Student: The target is a Lin0512 family protein.

Target sequence: MKQVMFVELGMGVDLHGQDVTKAAVRAVRNAIERNSMPGMRALVDGDTGRMQVRVHLAVPADADRLDHEAVKAVFPYGAVSIQVTSGGMLAPSGIFLADKNDRNEQIYVVNAAVEVGI

Starting minibinder: MSDELALQLLAHMQGILATAQRIFAAGEPANVDILKDGRAQPQEAILDLEAEKNPNQDDLEGHRRVYRGWERLIAKAKKRNQ

Co-folded model of the target and the binder:
């Protein structure tokens, strides 16, 4: 990416089931929905294939279980790359719901930083 | 969870709904499955609070209001997509 045009931050939560992919998808969607989408298309003269998207995900656990394609699917255009680091939060709920596929009593919180540029 | 974290979670849920409502009102295409994922979040928070002996009633009502907001938005999106 030669020039970063936007950086957006987002947060995603999975209350039960410890699904790092759900939390990550929610985090990147949260990040990109804060921007005005009409302005993004104008920046590349309608050639959205020229946009590069770098997604930084800070995940609290299960990074090796993250479905990268599900995260990339959030973005309708651009060349998307994902980098994953340790971060986010395991927040104790104190509640275990077996019918929600809980493995523990932790809430997964994922943070995202989305860089968009050319 | 702490009272402070609970307030932040509710504020986060309110913000997601408000953004989705604004995008819908602007005429953007609406994906009902994405909206249902938005609704699922306050729904799970409500289940957690209802499982507590003495849940914070303002927190519970806050998530119920967010849930109802998603219900209305989903209904509008289904009708517009017909």
């Amino acid at each position: 990416m030669k020039q970063v045009m936007f950086v957006e931050l987002g947060m995603g939560v999975d209350l039960h089931g410890q699904d790092v992919t759900k939390a990550a998808v929610r985090a990147v969607r949260n990040a990109i929905e804060r921007n005005s989408m009409p302005g993004m298309r104008a920046l590349v003269d309608g050639d959205t294939g020229r946009m590069q998207v770098r997604v930084h995900l800070a995940v609290p656990a299960d990074a090796d279980r993250l479905d990268h394609e599900a995260v990339k699917a959030v973005f309708p255009y651009g060349a998307v790359s994902i980098q994953v680091t340790s971060g986010g939060m395991l927040a104790p709920s104190g509640i275990f719901l077996a019918d929600k596929n809980d493995r523990n009593e932790q809430i997964y919180v994922v943070n995202a930083a989305v860089e968009v540029g050319i | 969870m702490s009272d402070e974290l609970a307030l932040q979670l509710l504020a986060h849920m309110q913000g997601i709904l408000a953004t989705a409502q604004r995008i819908f009102a602007a005429g953007e295409p609406a994906n009902v499955d994405i909206l249902k994922d938005g609704r699922a979040q306050p729904q799970e928070a409500i289940l957690d609070l209802e499982a507590e002996k003495n849940p914070n009633q303002d927190d519970l009502e806050g998530h119920r209001r967010v849930y109802r907001g998603w219900e209305r938005l989903i209904a509008k999106a289904k009708k517009r997509n017909q």

Tutor: All structures and changes in binding here are computed predictions, unconfirmed by measurement.

Student: The first step is L9F/E44L. Binder Leu9 rests against target Val13 and Leu15, while binder Glu44 touches Leu15, pairs with target Lys100 and lies near the like-charged target Asp14. What happens?

Tutor: The variant is far inferior by the score, with no reliable placement on the target. Extra bulk or the lost charge could be responsible.

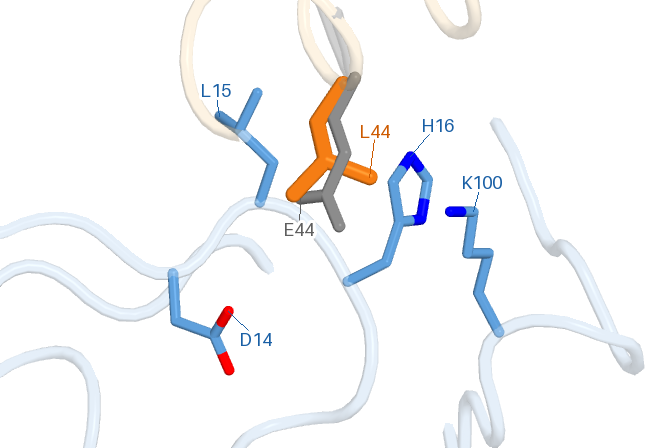
E44L overlaid on the parent's pose, with the old side chain gray, the new one orange, and target Asp14, Leu15, His16 and Lys100 blue. Each close-up shows one of several predicted models, with close polar atoms joined by dashes; the discussion ignores those that don't recur across predictions.

Student: L5K/E44R changes Glu44 again, along with binder Leu5, which grazes target Ala91.

Tutor: The calculation strongly disfavors it, and the pose is uncertain. Arginine might repel target Lys100, though its effect cannot be separated from that of L5K.

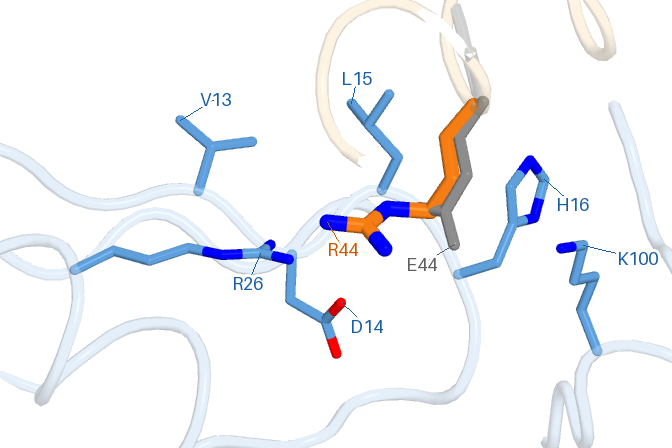
E44R on the parent's pose, near target Asp14, Arg26 and Lys100.

Student: What about D37L/A45E, in the binder's second helix? Asp37 forms a salt bridge with target Arg26, and Ala45 brushes target Leu15.

Tutor: Predicted binding is much weaker, with no dependable complex. Removing a salt bridge and placing a charge beside leucine could both be costly.

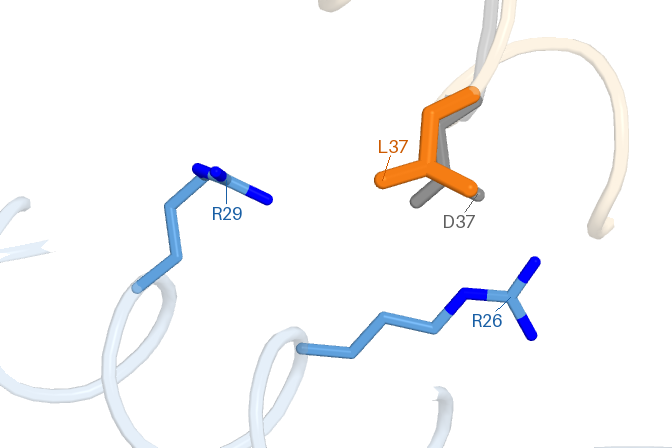
D37L on the parent's pose, with target Arg26 and Arg29.

Student: And A45E alone, beside target Leu15?

Tutor: It too is heavily disfavored and has no clear pose, so this swap suffices to do the damage. The spot probably has little room for a larger, charged side chain.

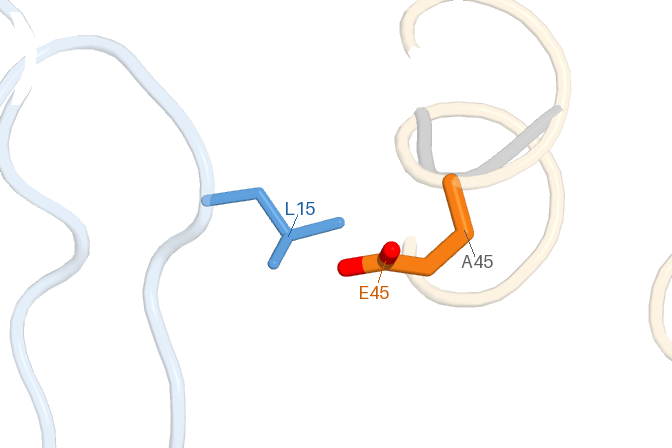
A45E on the parent's pose, beside target Leu15.

Student: I34V/E44K shortens binder Ile34, which leans on target Arg29, and reverses the charge facing target Lys100.

Tutor: The modelled interaction gets much weaker, and its geometry is unresolved. Lysine could complement target Asp14, but repulsion from Lys100 or reduced packing by valine may outweigh that.

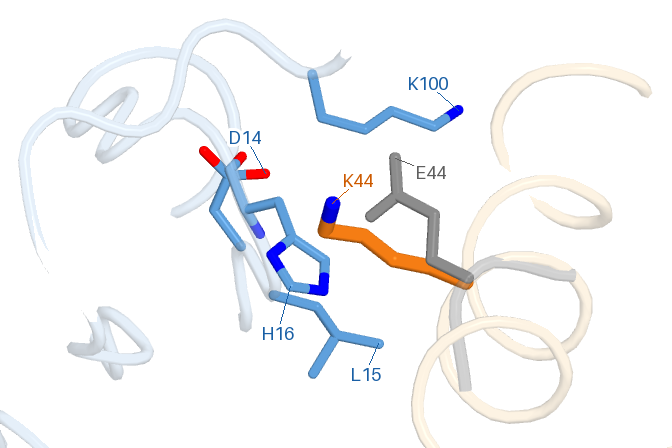
E44K on the parent's pose, near target Asp14 and Lys100.

Student: In L9I/Q41H, the old leucine contacts target Val13 and Leu15, and the glutamine lies against target Arg26.

Tutor: This is far inferior by the score. Without a trustworthy pose, contacts cannot explain why, although isoleucine's branching may fit the first helix poorly.

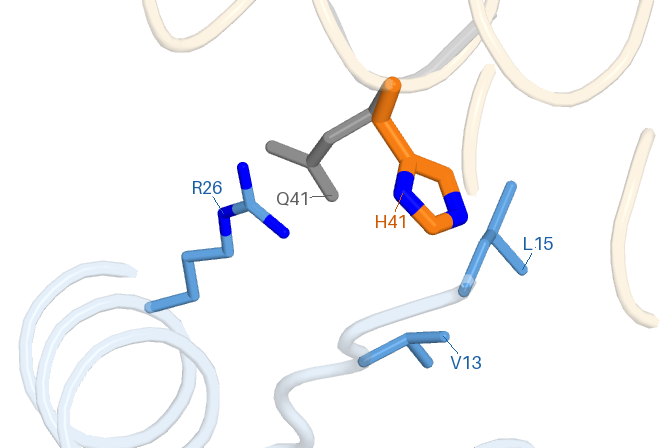
Q41H on the parent's pose, with target Val13, Leu15 and Arg26.

Student: Next is M13F/L47D. Binder Met13 has no consistent target contact, and binder Leu47 just reaches target Lys100.

Tutor: Predicted binding is much stronger, and this becomes the parent. Phe13 settles against target Val13 and Leu15, while Asp47 forms a salt bridge with Lys100. Covering a hydrophobic patch and pairing a charge both plausibly help, but neither is tested alone.

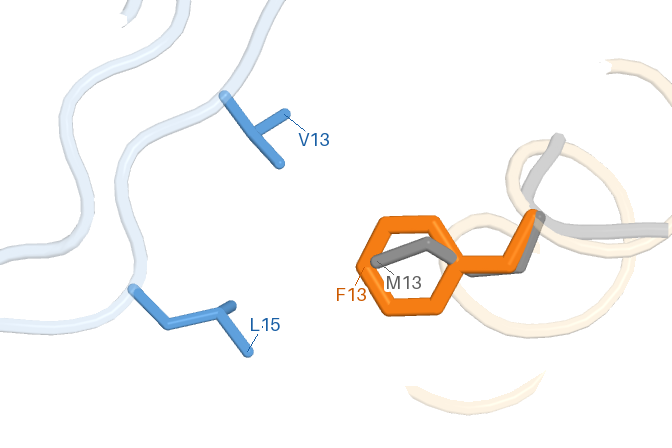
M13F with target Val13 and Leu15.

Student: F13Y/E44W alters that ring and binder Glu44, which now touches target His16 as well as Leu15 and Lys100.

Tutor: The calculation strongly disfavors the pair and finds no convincing pose. A hydroxyl may suit the nonpolar patch badly, or tryptophan may crowd its neighbors.

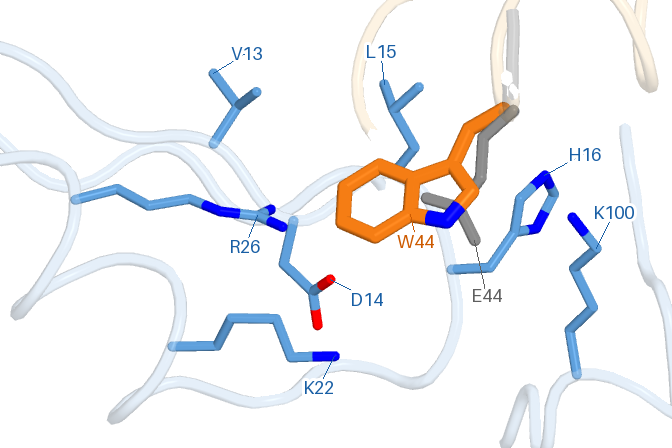
E44W on the parent's pose, near target Leu15, His16 and Lys100.

Student: How about L9W/A45L? Both old residues meet target Leu15, Ala45 only lightly, and Leu9 also meets target Val13.

Tutor: The modelled interaction gets far weaker, with no reliable arrangement. Overfilling the space around Leu15 is a reasonable guess.

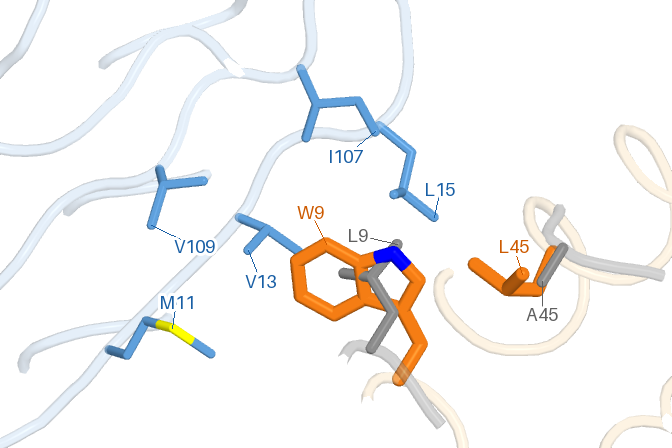
L9W/A45L with target Met11, Val13, Leu15 and Ile107.

Student: R22I replaces a first-helix arginine that only skims target Glu33.

Tutor: It is far inferior by the score. Isoleucine makes no lasting target contact. So faint a lost contact hardly explains the drop, though longer-range attraction to Glu33 may matter.

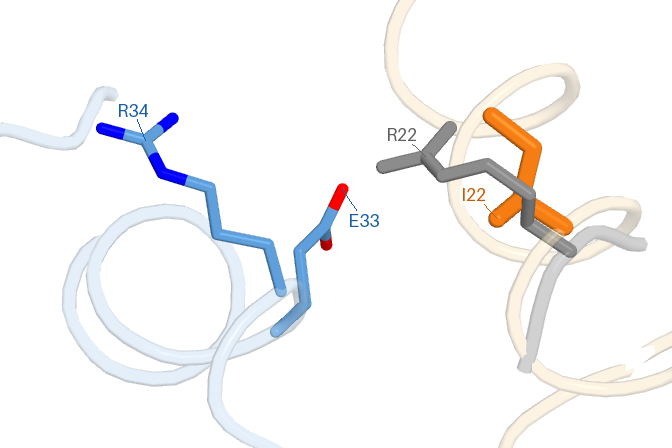
R22I with target Glu33 and Arg34.

Student: In I23K/D59I, binder Ile23 rests on target Glu33, while Asp59, in the third helix, has no regular target partner.

Tutor: The calculation favors it, and both swaps join the parent. Lys23 still touches Glu33 and hydrogen-bonds to its backbone, although binder Phe13 loses contact with target Leu15. Ile59 does not engage the target, making lysine the likelier contributor, but that is not isolated.

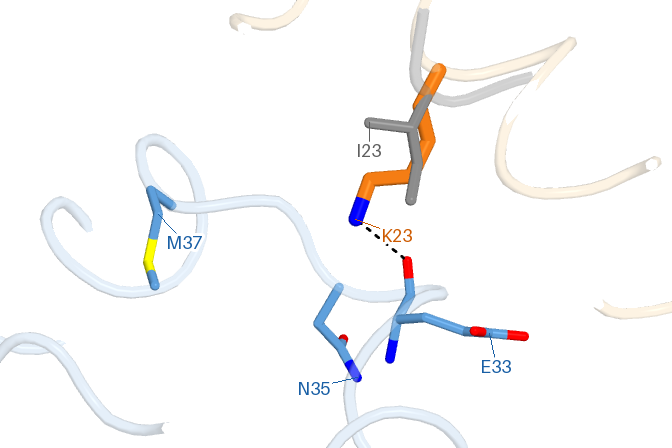
I23K with target Glu33, Asn35 and Met37.

Student: What of L9Y/H12Y? Binder Leu9 now sits against target Val13, and binder His12 lies on target Met11, hydrogen-bonding to its backbone.

Tutor: Predicted binding is much weaker. Yet Tyr12 keeps both interactions, and Tyr9 additionally reaches target Leu15 and Ile107. Binder Leu5 loses target Ala91, but other contacts appear, so the contacts leave this unexplained.

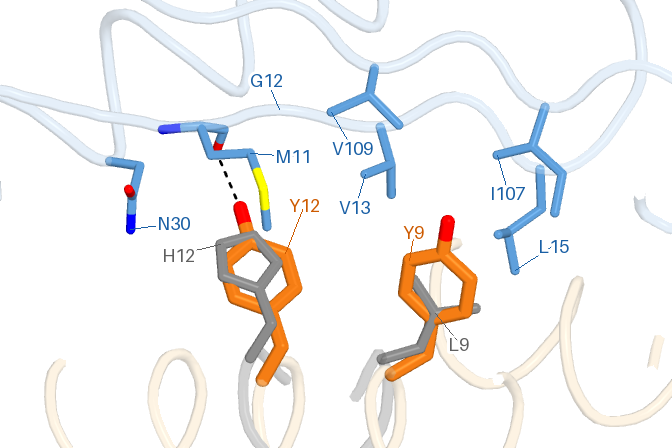
L9Y/H12Y with target Met11, Val13, Leu15 and Ile107.

Student: D37Q neutralizes the aspartate paired with target Arg26.

Tutor: It is strongly disfavored. Gln37 hydrogen-bonds to target Arg29 instead, and binder Glu44 picks up Arg26. These apparently cannot replace a negative charge at position 37, beside the target's arginines.

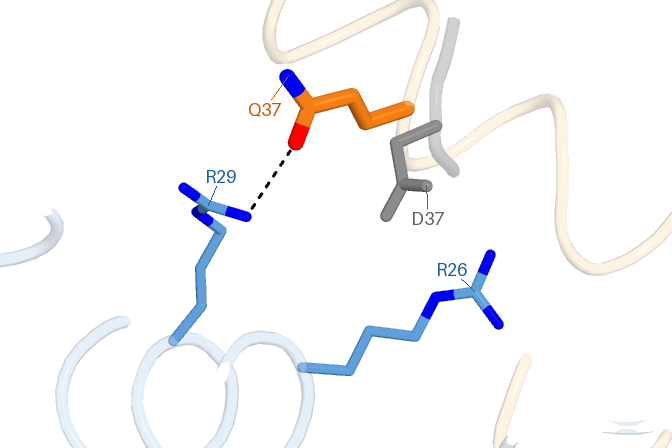
D37Q with target Arg26 and Arg29.

Student: Q41K/E52M changes the glutamine against target Arg26 and a loop glutamate that grazes target Ile95.

Tutor: The modelled interaction gets weaker. Met52 remains marginal, while Lys41 holds its positive charge close to Arg26, suggesting repulsion.

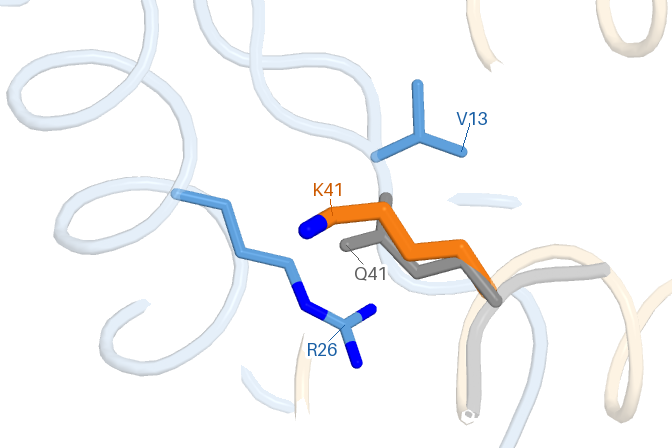
Q41K with target Val13 and Arg26.

Student: And G15H/D47E? Binder Gly15 scarcely meets target Glu33, and Asp47 pairs with target Lys100.

Tutor: The result is about level by the score, so the parent stays. His15 only brushes target Asn30, Glu33 and Arg34, and Glu47 preserves the salt bridge. Either acid seems acceptable there.

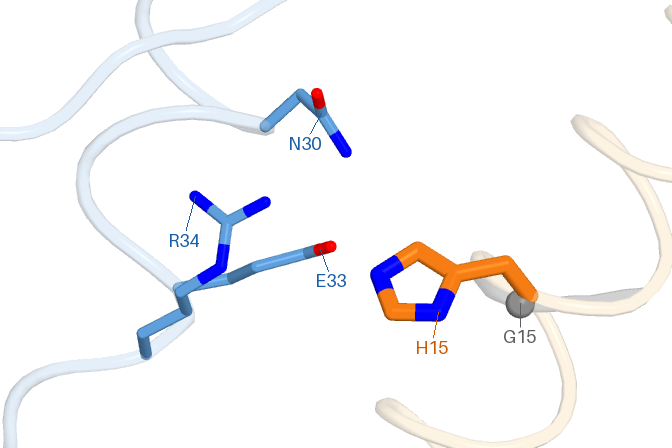
G15H with target Asn30, Glu33 and Arg34.

Student: H12M/I34E replaces the histidine bonded to target Met11 and the isoleucine against target Arg29.

Tutor: Predicted binding is far weaker, even though binder Glu34 and Asp37 both gain salt bridges to Arg29. Met12 touches Met11 without the backbone hydrogen bond, which may account for part of the loss.

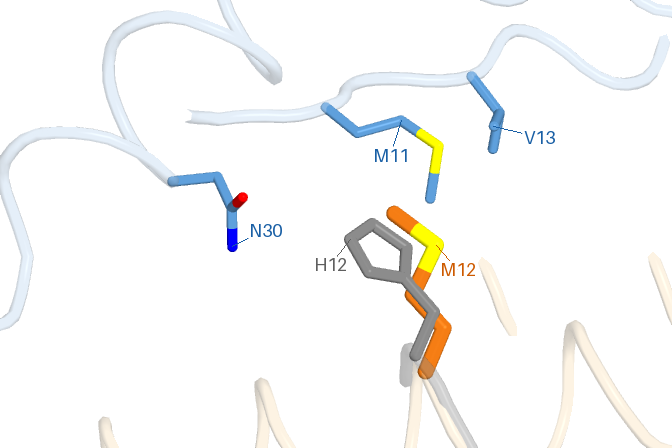
H12M with target Met11, Val13 and Asn30.

Student: What does H12F do, changing only that histidine?

Tutor: It is inferior by the score. Phe12 contacts target Met11 and Asn30 but cannot form the hydrogen bond, suggesting that the bond matters. The tyrosine variant keeps it and still loses, so fit or the accompanying L9Y probably matters too.

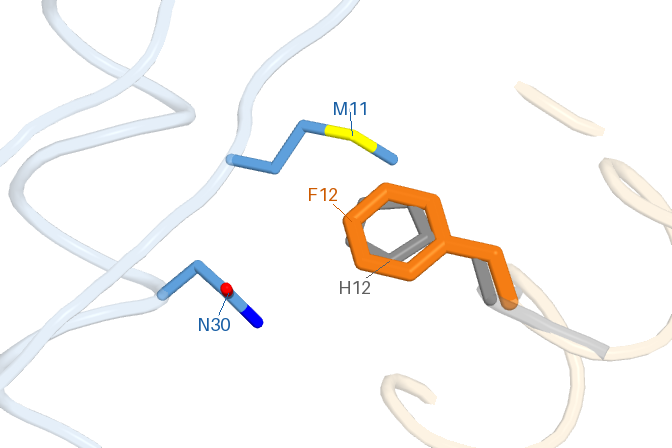
H12F with target Met11 and Asn30.

Student: D48I replaces a second-helix aspartate that hydrogen-bonds to target His16 and lies against both it and target Ile95.

Tutor: The modelled interaction gets stronger, and this becomes the parent. Ile48 gives up the bond but nestles among target Leu15, His16, Ser93 and Ile95. Binder Glu44 gains hydrogen bonds with Leu15 and His16, and binder Met1 reaches Ser93. This partly hydrophobic site probably accommodates isoleucine more readily than a charge.

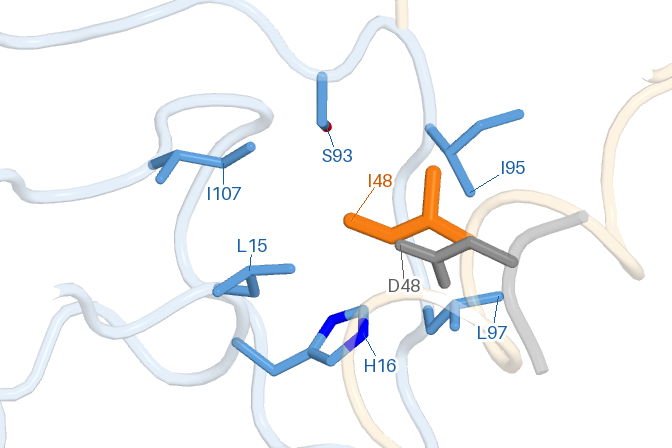
D48I with target Leu15, His16, Ser93 and Ile95.

Student: What about E44M? Besides those bonds, binder Glu44 now has a salt bridge with target Arg26, though it remains near target Asp14.

Tutor: The calculation disfavors it. Met44 still packs against Leu15 and His16, and its backbone still bonds to His16. Losing the salt bridge and the bond to Leu15's backbone seems to outweigh any relief from Asp14.

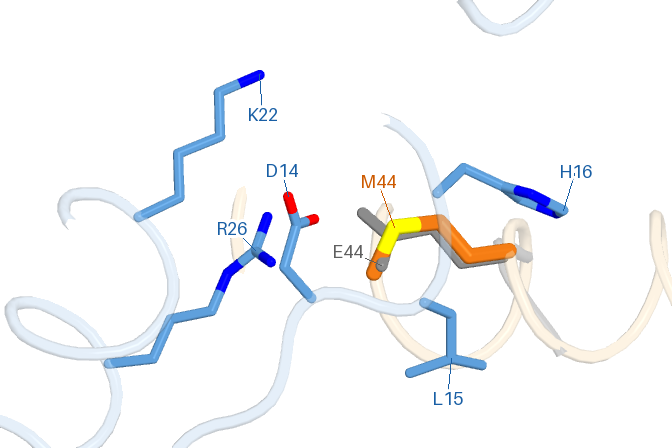
E44M with target Asp14, Leu15, His16 and Arg26.

Student: Which design ranks highest overall?

Tutor: The one carrying M13F/I23K/L47D/D48I/D59I. Its predicted binding is much stronger than the starting design's, and its interface is modelled with confidence.

Its sequence: MSDELALQLLAHFQGILATAQRKFAAGEPANVDILKDGRAQPQEAIDILEAEKNPNQDILEGHRRVYRGWERLIAKAKKRNQ

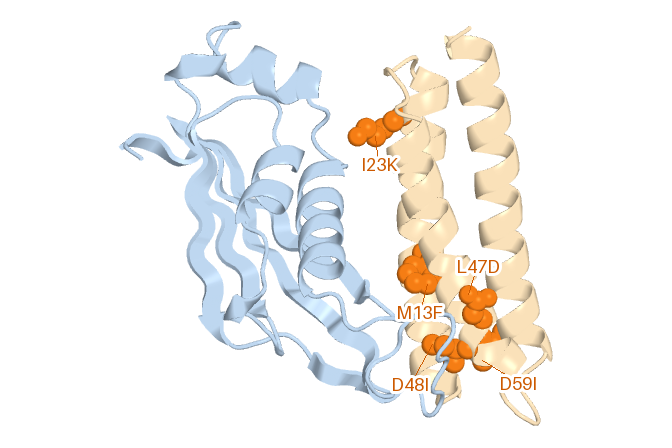
The final complex, with the target pale blue, the binder pale orange and side chains that differ from the start as orange spheres.

Student: So what does this target want from a binder?

Tutor: On the binder's first helix, the predictions favor hydrophobic Leu9 and Phe13 against target Val13, and His12 bonded to the backbone of target Met11. Near target Glu33, they favor positive Arg22 and probably Lys23.

On the second helix, they favor acids at 37 and 44 facing target Arg26, an acid at 47 facing target Lys100, a small Ala45 beside target Leu15, and hydrophobic Ile48 against target His16 and Ile95. Ile34 and Gln41 seem worth keeping, although, like positions 9, 13, 23 and 47, they are judged only through paired swaps.

The predictions argue against neutralizing Asp37 or Glu44, replacing His12 or Arg22, or putting glutamate at 45. Less directly, they discourage large rings at 9 and positive charges at 41 or 44.